Our target is a protein from bony vertebrates that contains a KANL3/Tex30 alpha/beta hydrolase-like domain, and the sequence here may be just one domain of it. The site consists of a beta strand, the helices on either side and a few loop residues.

Here is the target: CLHTYINLVFISLTHGVILTHGAGGDMNYPPLASLASYLAAHGVLCLRFTCKGINLAHRTSVFTTVLKYLKTCKEHKLTGVFLAGRSLGSRAATAVVKSICEADDSFVRGLICLSYPLHSRNKKDKLRDEDLLLIRSPVLFVSGSTDEMCDKSLMENIISKMQSPVQTHWVENANHGMSVKGRTIEDVTEEINKNVLSWIGKTV

And here is our starting minibinder, 72 residues long: LPLRLEDFDVDDFDLVLTITYLRPAGEPRPPPSYDRFRNDLGDDFDVYAVPVRARPSGGRTVLDELVVFFRR

Structure prediction before any mutation:
């Protein structure tokens, strides 16, 4: 619509996304590289970083360092950023947003969670929801409707308790890795990229 | 001294990241960065940005930069 188009024009060249990978991956995972290129082509800067290991506190610390770098960077004079991550990376991004909400920081505009791992594959009775319930920034969840680590009903229940404005996009029949029988990863990635950009444009 | 990606072993850096962005309209292609950057991290780190790729996009250019951190 016209409102969304105007918002995308106004955020061009002034906003960015900080994006990190999940467990066992790196910043060059093709869907993340694809998202970065897509955002950049539409005027939204995308910073990707690699953080080895599965320790959430360490990943959160590195994410915070990267945020501080980009916030003070004179080469890319941004007025705002979104924090984003896939799987474990989305938990780290959430933790950073939580700490920033406590500091009343206006530079971080929102949180993008790609395949948020709400629970383990074989144990749905312990949810990773504490930080989600404490943040207030706008949140986009993009998850597979058959994600083994994010039961749709459980996530919708958590969302109903969150203090944030929340939008969800459920990729039909996608698992945790965003595999959909009968669709290419490129096709699924395109769906995700368009949804992310559209949400960024609505949320500025 | 000129900085190129080939001049660095990426395993020697404390943090490596990639920034992908649309070149601002009307600006020339930026040269490789030879300047050290000081920021809130600068007392603990030297930071360098090295342009590694430029791609056309709808009459504009999308740039990829590799940014590396060295602990002082």
């Amino acid at each position: 619509c016209l409102h969304t188009y105007i918002n995308l024009v106004f955020i061009s060249l002034t906003h960015g996304v900080i994006l990190t990978h999940g467990a066992g991956g790196d910043m060059n995972y093709p869907p993340l590289a694809s998202l970065a290129s897509y955002l950049a082509a539409h005027g939204v800067l995308c910073l990707r970083f690699t953080c080895k290991g599965i320790n959430l506190a360490h990943r959160t610390s590195v994410f915070t360092t990267v945020l501080k770098y980009l916030k003070t960077c004179k080469e890319h004079k941004l007025t705002g950023v979104f924090l984003a991550g896939r799987s474990l990376g989305s938990r780290a991004a959430t933790a950073v947003v939580k700490s920033i909400c406590e500091a009343d920081d206006s530079f971080v505009r929102g949180l993008i969670c790609l395949s948020y791992p709400l629970h383990s594959r074989n144990k749905k009775d312990k949810l990773r929801d504490e930080d989600l319930l404490l943040i207030r920034s706008p949140v986009l969840f993009v998850s597979g409707s058959t994600d083994e680590m994010c039961d749709k009903s459980l996530m919708e229940n958590i969302i109903s308790k969150m203090q944030s404005p929340v939008q969800t996009h459920w990729v039909e029949n996608a698992n945790h890795g965003m595999s959909v029988k009968g669709r290419t990863i490129e096709d699924v990635t395109e769906e995700i990229n368009k949804n992310v950009l559209s949400w960024i444009g609505k949320t500025v | 001294l000129p900085l190129r990606l080939e001049d660095f072993d990426v395993d020697d850096f404390d943090l490596v990241l990639t920034i992908t962005y649309l070149r601002p309209a009307g600006e020339p292609r930026p040269p490789p960065s030879y300047d050290r950057f000081r920021n809130d991290l600068g007392d603990d780190f030297d930071v360098y940005a090295v342009p590694v790729r430029a791609r056309p996009s709808g009459g504009r250019t999308v740039l990829d930069e590799l940014v590396v951190f060295f602990r002082r």

The binder's first strand runs alongside target residues L45 to T50. We compare each mutant with the reference, meaning the best design so far. Every structure and binding effect we discuss is a computed prediction, and nothing has been measured.

## Mutant 1: Y21N

We begin in the binder's first strand with Y21N, which is predicted to destabilize the complex severely. Tyrosine lies against the target's L45 and H76, whereas asparagine reaches only L45. A small polar amide is probably a poor substitute for a broad ring on this surface.

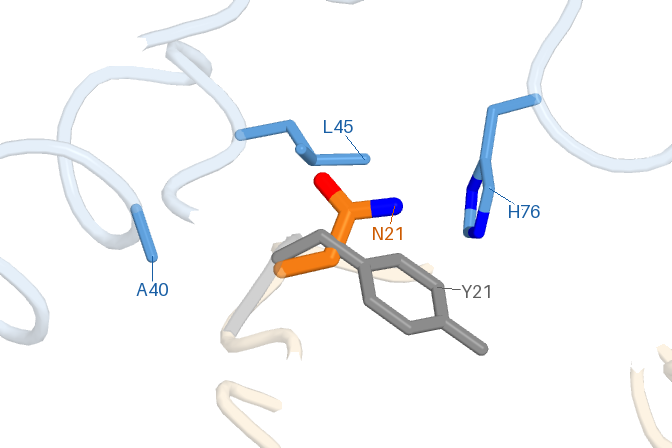
Y21N is shown with the old side chain in gray, the new one in orange, and target residues A40, L45 and H76 in blue. The close-ups each come from a single predicted structure, whose polar contacts are dashed; the text counts only contacts that most of the models share.

## Mutant 2: L17I

On the same strand, L17I gives a much poorer predicted binder. Leucine touches the target's L47 and F49, and isoleucine loses F49. The two are equal in size and similarly greasy, so the likely issue is shape: isoleucine branches right next to the backbone.

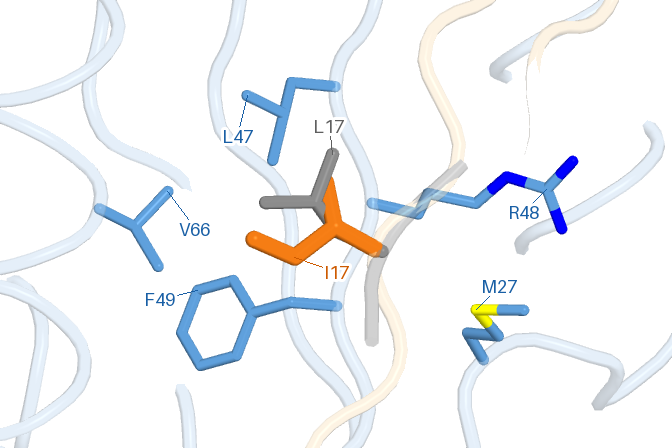
L17I is shown near target residues L47, F49 and V66.

## Mutant 3: I19K and N39S

Now take I19K in the first strand with N39S in the second. Predicted binding is far weaker, and the binder can no longer be placed reliably on the target. Binder I19 had rested among the target's L45, L47 and H76, while binder N39 had no consistent partner. A charge in that largely nonpolar patch is the natural suspect, though we cannot separate the replacements.

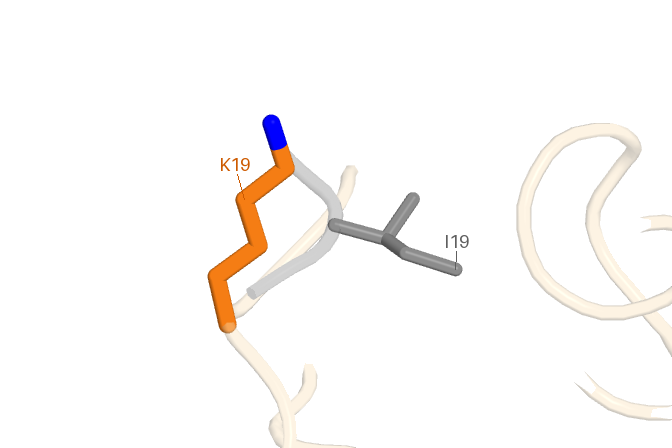
I19K is shown with the old binder laid onto the new pose and no target residue close enough to draw.

## Mutant 4: A54S

A54S, in the third strand, is predicted to stabilize the complex greatly. Neither alanine nor serine keeps up any contact with the target. Elsewhere, binder F37 settles against target K68, and binder L22 leaves target G43. The effect may be indirect, and the contacts do not really explain its size. We carry A54S forward in the new reference.

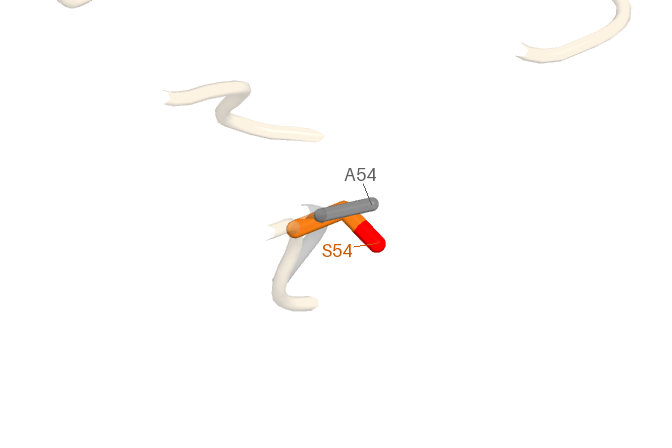
A54S is shown with no target residue within drawing distance.

## Mutant 5: D40E and R55P

Pairing the loop replacement D40E with R55P in the third strand is expected to hurt badly. Glutamate keeps aspartate's salt bridge to target K68 and also touches target T65, but proline loses arginine's hydrogen bond to target S37. Proline also lacks a backbone NH, so it may distort the strand.

Other contacts shift too. Binder L17, F37 and V47 lose packing, S33 and Y34 find partners, and D11 approaches the target's similarly charged D26. Either replacement could contribute.

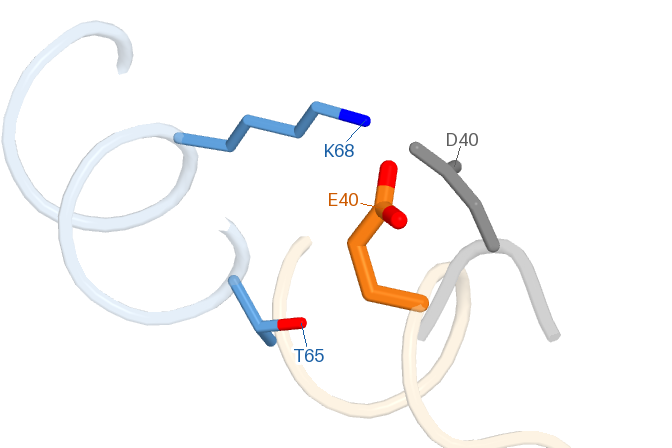
D40E is shown beside target T65 and K68, with the old binder laid onto the new pose.

## Mutant 6: L66Q

In the fourth strand, L66Q is predicted to be very damaging. Leucine only grazes target M27, and glutamine has no lasting contact. Binder F37 also leaves target K68, while binder L41 meets target T65. These changes seem small for such a penalty, so perhaps leucine supports the binder's own fold.

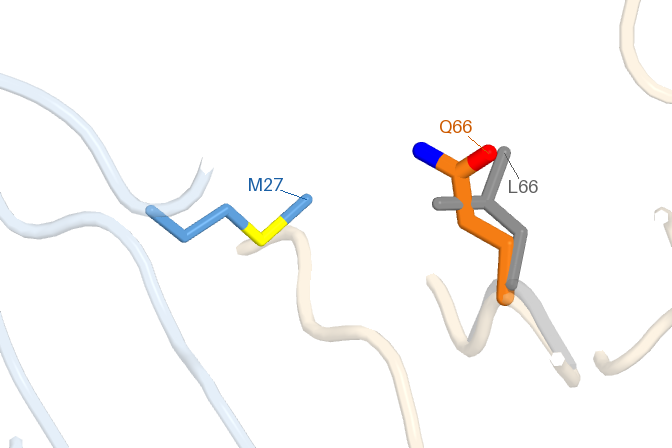
L66Q is shown next to target M27.

## Mutant 7: T18I and T20S

With T18I and T20S together in the first strand, predicted binding is much weaker. Isoleucine preserves the contacts with target M27 and R48, and both positions keep their backbone hydrogen bonds. Serine, lacking threonine's methyl group, loses the target's A36 and A40. That lost packing is a plausible cause, although T18I may share the blame.

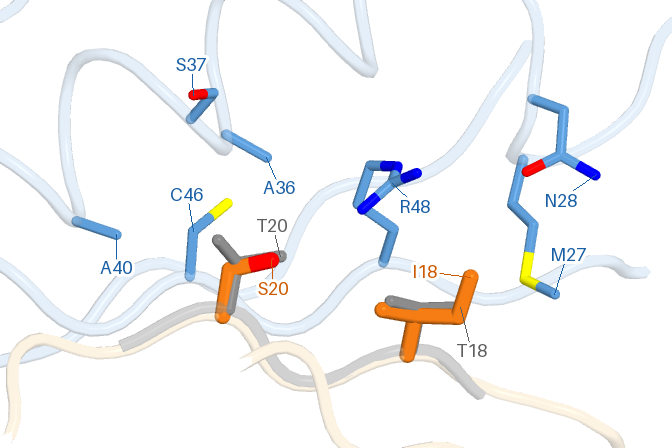
T18I and T20S are shown with target residues including M27, A36, A40, C46 and R48.

## Mutant 8: V10P and L41D

Two loop replacements, V10P and L41D, give a better predicted binder. Position 10 has no regular target partner before or after, and position 41 merely brushes target S61 either way. The changes lie elsewhere: binder L22 meets target A41, binder L63 meets target A40, and binder E65 forms a salt bridge with target R48. Meanwhile binder I19, T20 and R55 let go of target H76, A36 and S37, respectively.

Proline may stiffen its loop, and aspartate may suit a watery location, but we cannot credit either alone. Both join A54S in the reference.

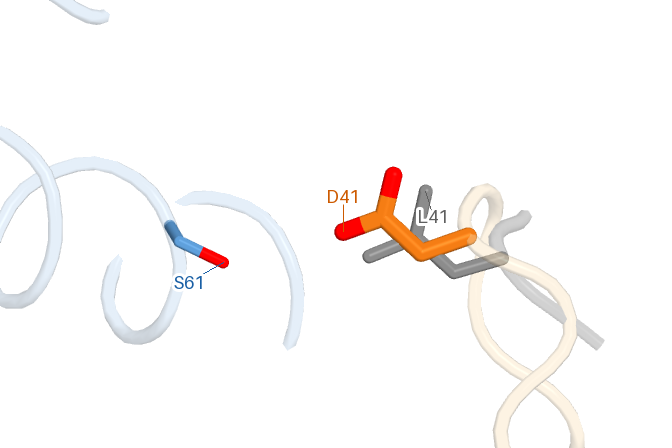
L41D is shown beside target S61.

## Mutant 9: T20Q

Back in the first strand, T20Q is predicted to be tolerated, with little net change. Glutamine trades target A40 for A36 and adds hydrogen bonds to target S37 and R48. However, binder E65 loses its salt bridge and binder V16 leaves target M27. Gains and losses may cancel, and the reference stays.

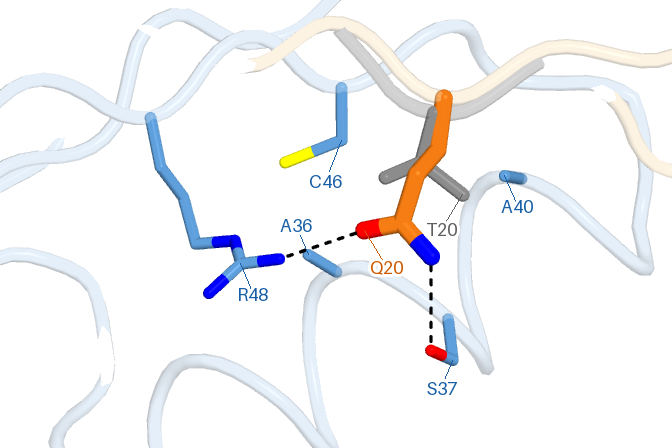
T20Q is shown among target A36, S37, A40, C46 and R48.

## Mutant 10: L17A

L17A leaves predicted binding about the same, and we keep leucine. Alanine gives up target V66 but still touches L47 and F49. Recall that isoleucine, in the starting design, loses F49. Together these results suggest that fitting against the target's strand matters more here than bulk.

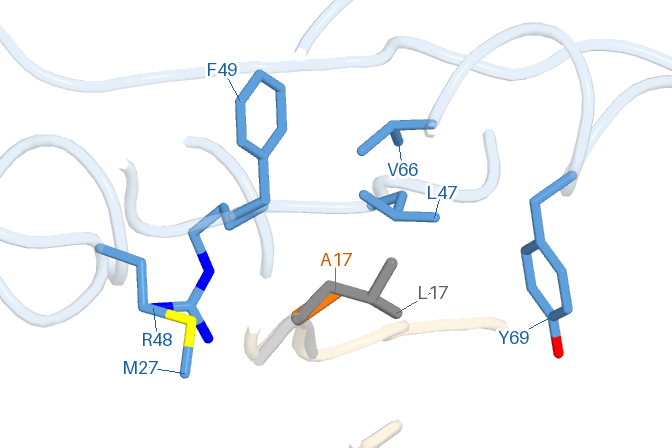
L17A is shown with target residues including L47, F49 and V66.

## Mutant 11: I19W

Two residues along, I19W is predicted to destabilize the complex. Tryptophan retains isoleucine's contacts with target L45 and L47 and extends to Y69, L70, C73 and H76. Yet binder L22 and L63 come away from target A41 and A40, and binder E65 loses its salt bridge. The large ring may gain its contacts by nudging the rest of the binder out of place.

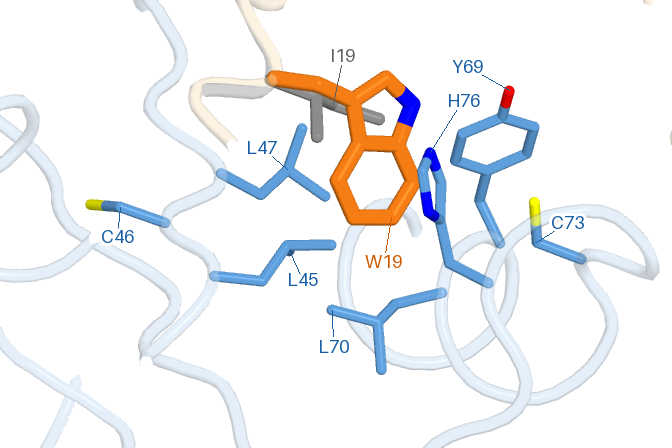
I19W is shown amid target L45, L47, Y69, L70, C73 and H76.

## Mutant 12: Y21M and F37S

Combining Y21M in the first strand with F37S in the second is expected to hurt. Methionine still reaches target L45 and H76, but serine gives up phenylalanine's hold on target K68 and Y69. Binder R55 regains its hydrogen bond to target S37. Losing the ring against the target's helix seems the likelier cause, though neither replacement is tested alone.

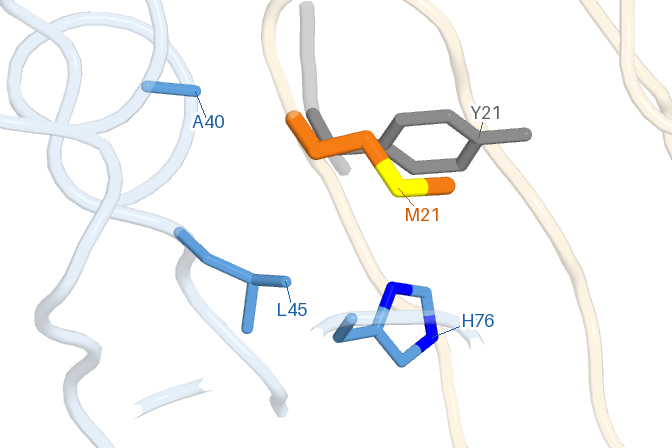
Y21M is shown with target A40, L45 and H76.

## Mutant 13: T18E

For T18E, predicted binding is essentially unchanged. Glutamate keeps the contact with target M27 and the backbone bond to target R48, and it adds a salt bridge to that arginine. But binder E65 loses its own bridge there, and binder V16 slips off M27. We seem to be exchanging one acidic partner for another, and the reference stands.

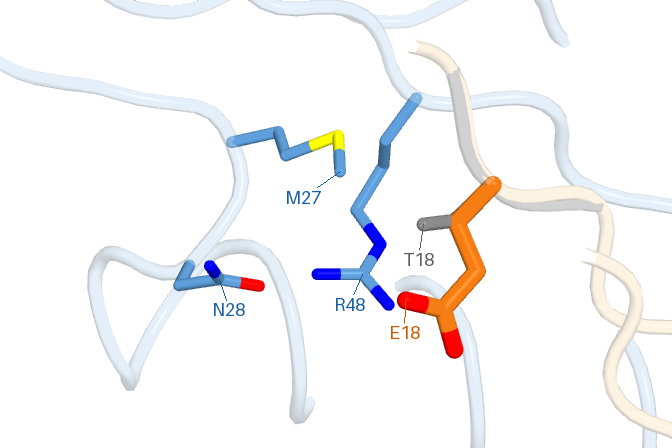
T18E is shown near target M27, N28 and R48.

## Mutant 14: L63K

The fourth-strand replacement L63K is predicted to be neutral and is not carried forward. Like leucine, lysine leans on target A40, presumably through its hydrocarbon stem, and it adds a hydrogen bond to target S37. Such a bond may earn little where water competes for it.

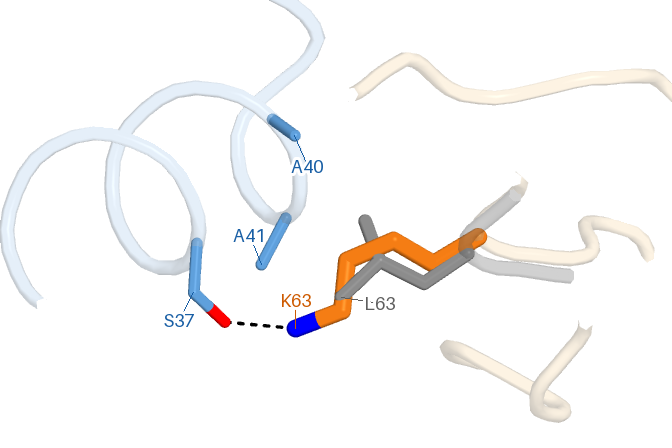
L63K is shown alongside target S37, A40 and A41.

## Mutant 15: L22V

At the end of the first strand, L22V is expected neither to help nor to hurt. Leucine rests on target A41, while the shorter valine only skims target L13, A40, A41 and G43. Close packing here appears dispensable, and the reference is unchanged.

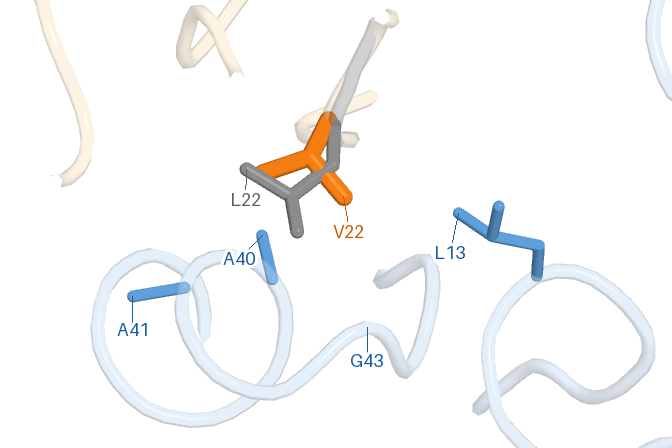
L22V is shown with target L13, A40, A41 and G43.

## Mutant 16: T20M

T20M gives a predicted binder about as good as the reference, which we retain. The backbone bond to target C46 survives, and the side chain shifts from target A40 to A36 and S37. Binder R55 regains target S37 as binder E65 loses its salt bridge. As with glutamine, a flexible chain seems to fit without net benefit.

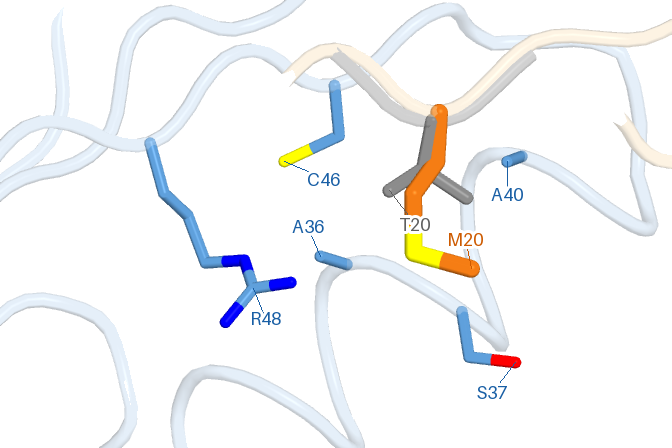
T20M is shown among target A36, S37, A40, C46 and R48.

## Mutant 17: L15V and T20W

Together, the first-strand replacements L15V and T20W are predicted to be damaging. Valine keeps target V62 but loses F49 and V66. Tryptophan leaves target A40 and spreads over A33, A36, S37 and R48, while binder L22, L63 and E65 lose target A41, A40 and R48, respectively. The cause could be too little reach at position 15, too much bulk at 20, or both.

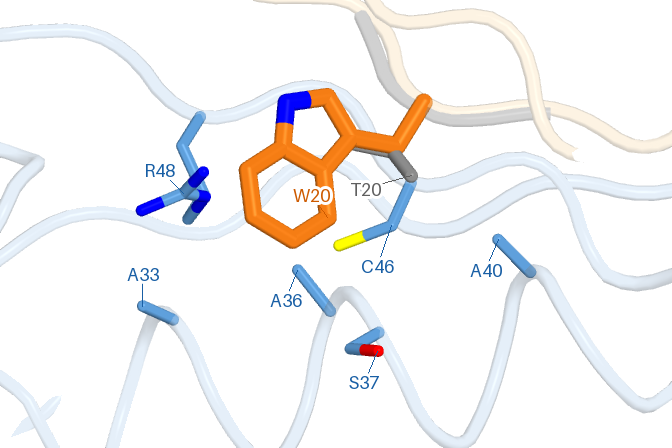
T20W is shown with target residues including A33, A36, S37 and R48.

## Mutant 18: V16F and E65R

With V16F in the first strand and E65R in the fourth, predicted binding is weaker. Phenylalanine keeps the backbone bond to target T50 but loses target M27, and arginine puts a positive charge beside target R48 in place of a salt bridge. Both lost contacts also disappear in neutral mutants, so charge repulsion or the bulky ring is the likelier problem.

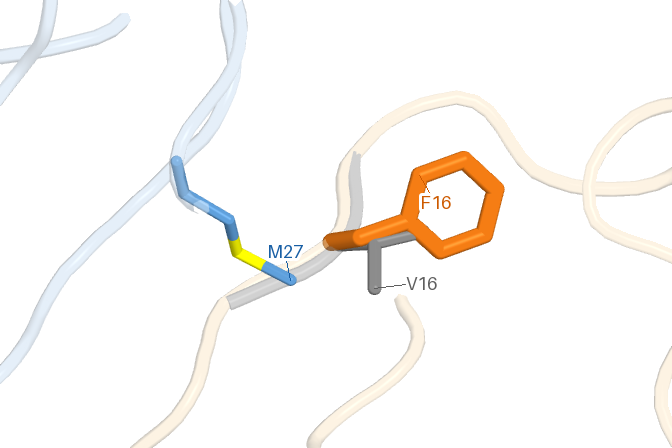
V16F is shown beside target M27.

## What the predictions favor

Our best design is mutant 8, which carries V10P, L41D and A54S. It is a far better predicted binder than the start, and its interface is modelled with confidence.

Here is its sequence: LPLRLEDFDPDDFDLVLTITYLRPAGEPRPPPSYDRFRNDDGDDFDVYAVPVRSRPSGGRTVLDELVVFFRR

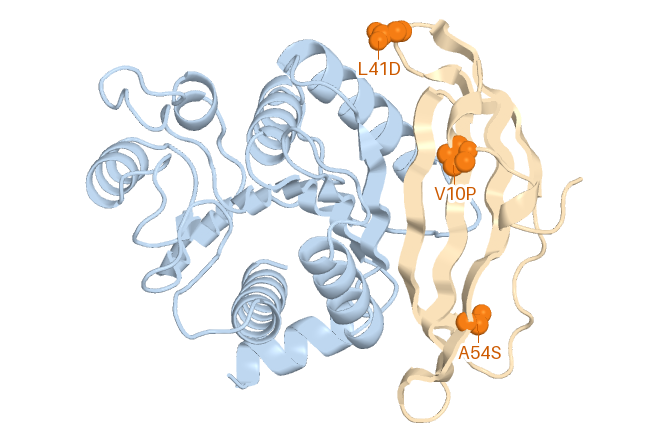
The whole final complex is shown with the target in pale blue, the binder in pale orange, and side chains that differ from the start as orange spheres.

So what does this target want? The predictions favor a binder strand that pairs with the target's, through backbone bonds from binder positions 16, 18 and 20 to target T50, R48 and C46. Binder L15, L17, I19 and Y21 cover the largely nonpolar surface formed by target L45, L47, F49, V62, V66 and H76. The favored choices are leucine or alanine at 17, a medium hydrophobic residue at 19 and tyrosine at 21. Position 20 accepts threonine, glutamine or methionine, and positions 18, 22 and 63 allow some variation.

Around that strand, the best model sets binder F37, F45, V47, V68 and F70 against the target helix bearing T65, K68 and Y69. Binder N39 hydrogen-bonds to target T65, and the acidic D40 and E65 face target K68 and R48.

The predictions argue against isoleucine at binder position 17, tryptophan at 19, asparagine at 21 and glutamine at 66. More tentatively, since these come in pairs, they disfavor lysine at 19, serine or tryptophan at 20, serine at 37, proline at 55 and arginine at 65. Overall, they favor preserving the central strand's fit and exploring positions with little or no target contact, which is where the predicted gains arise.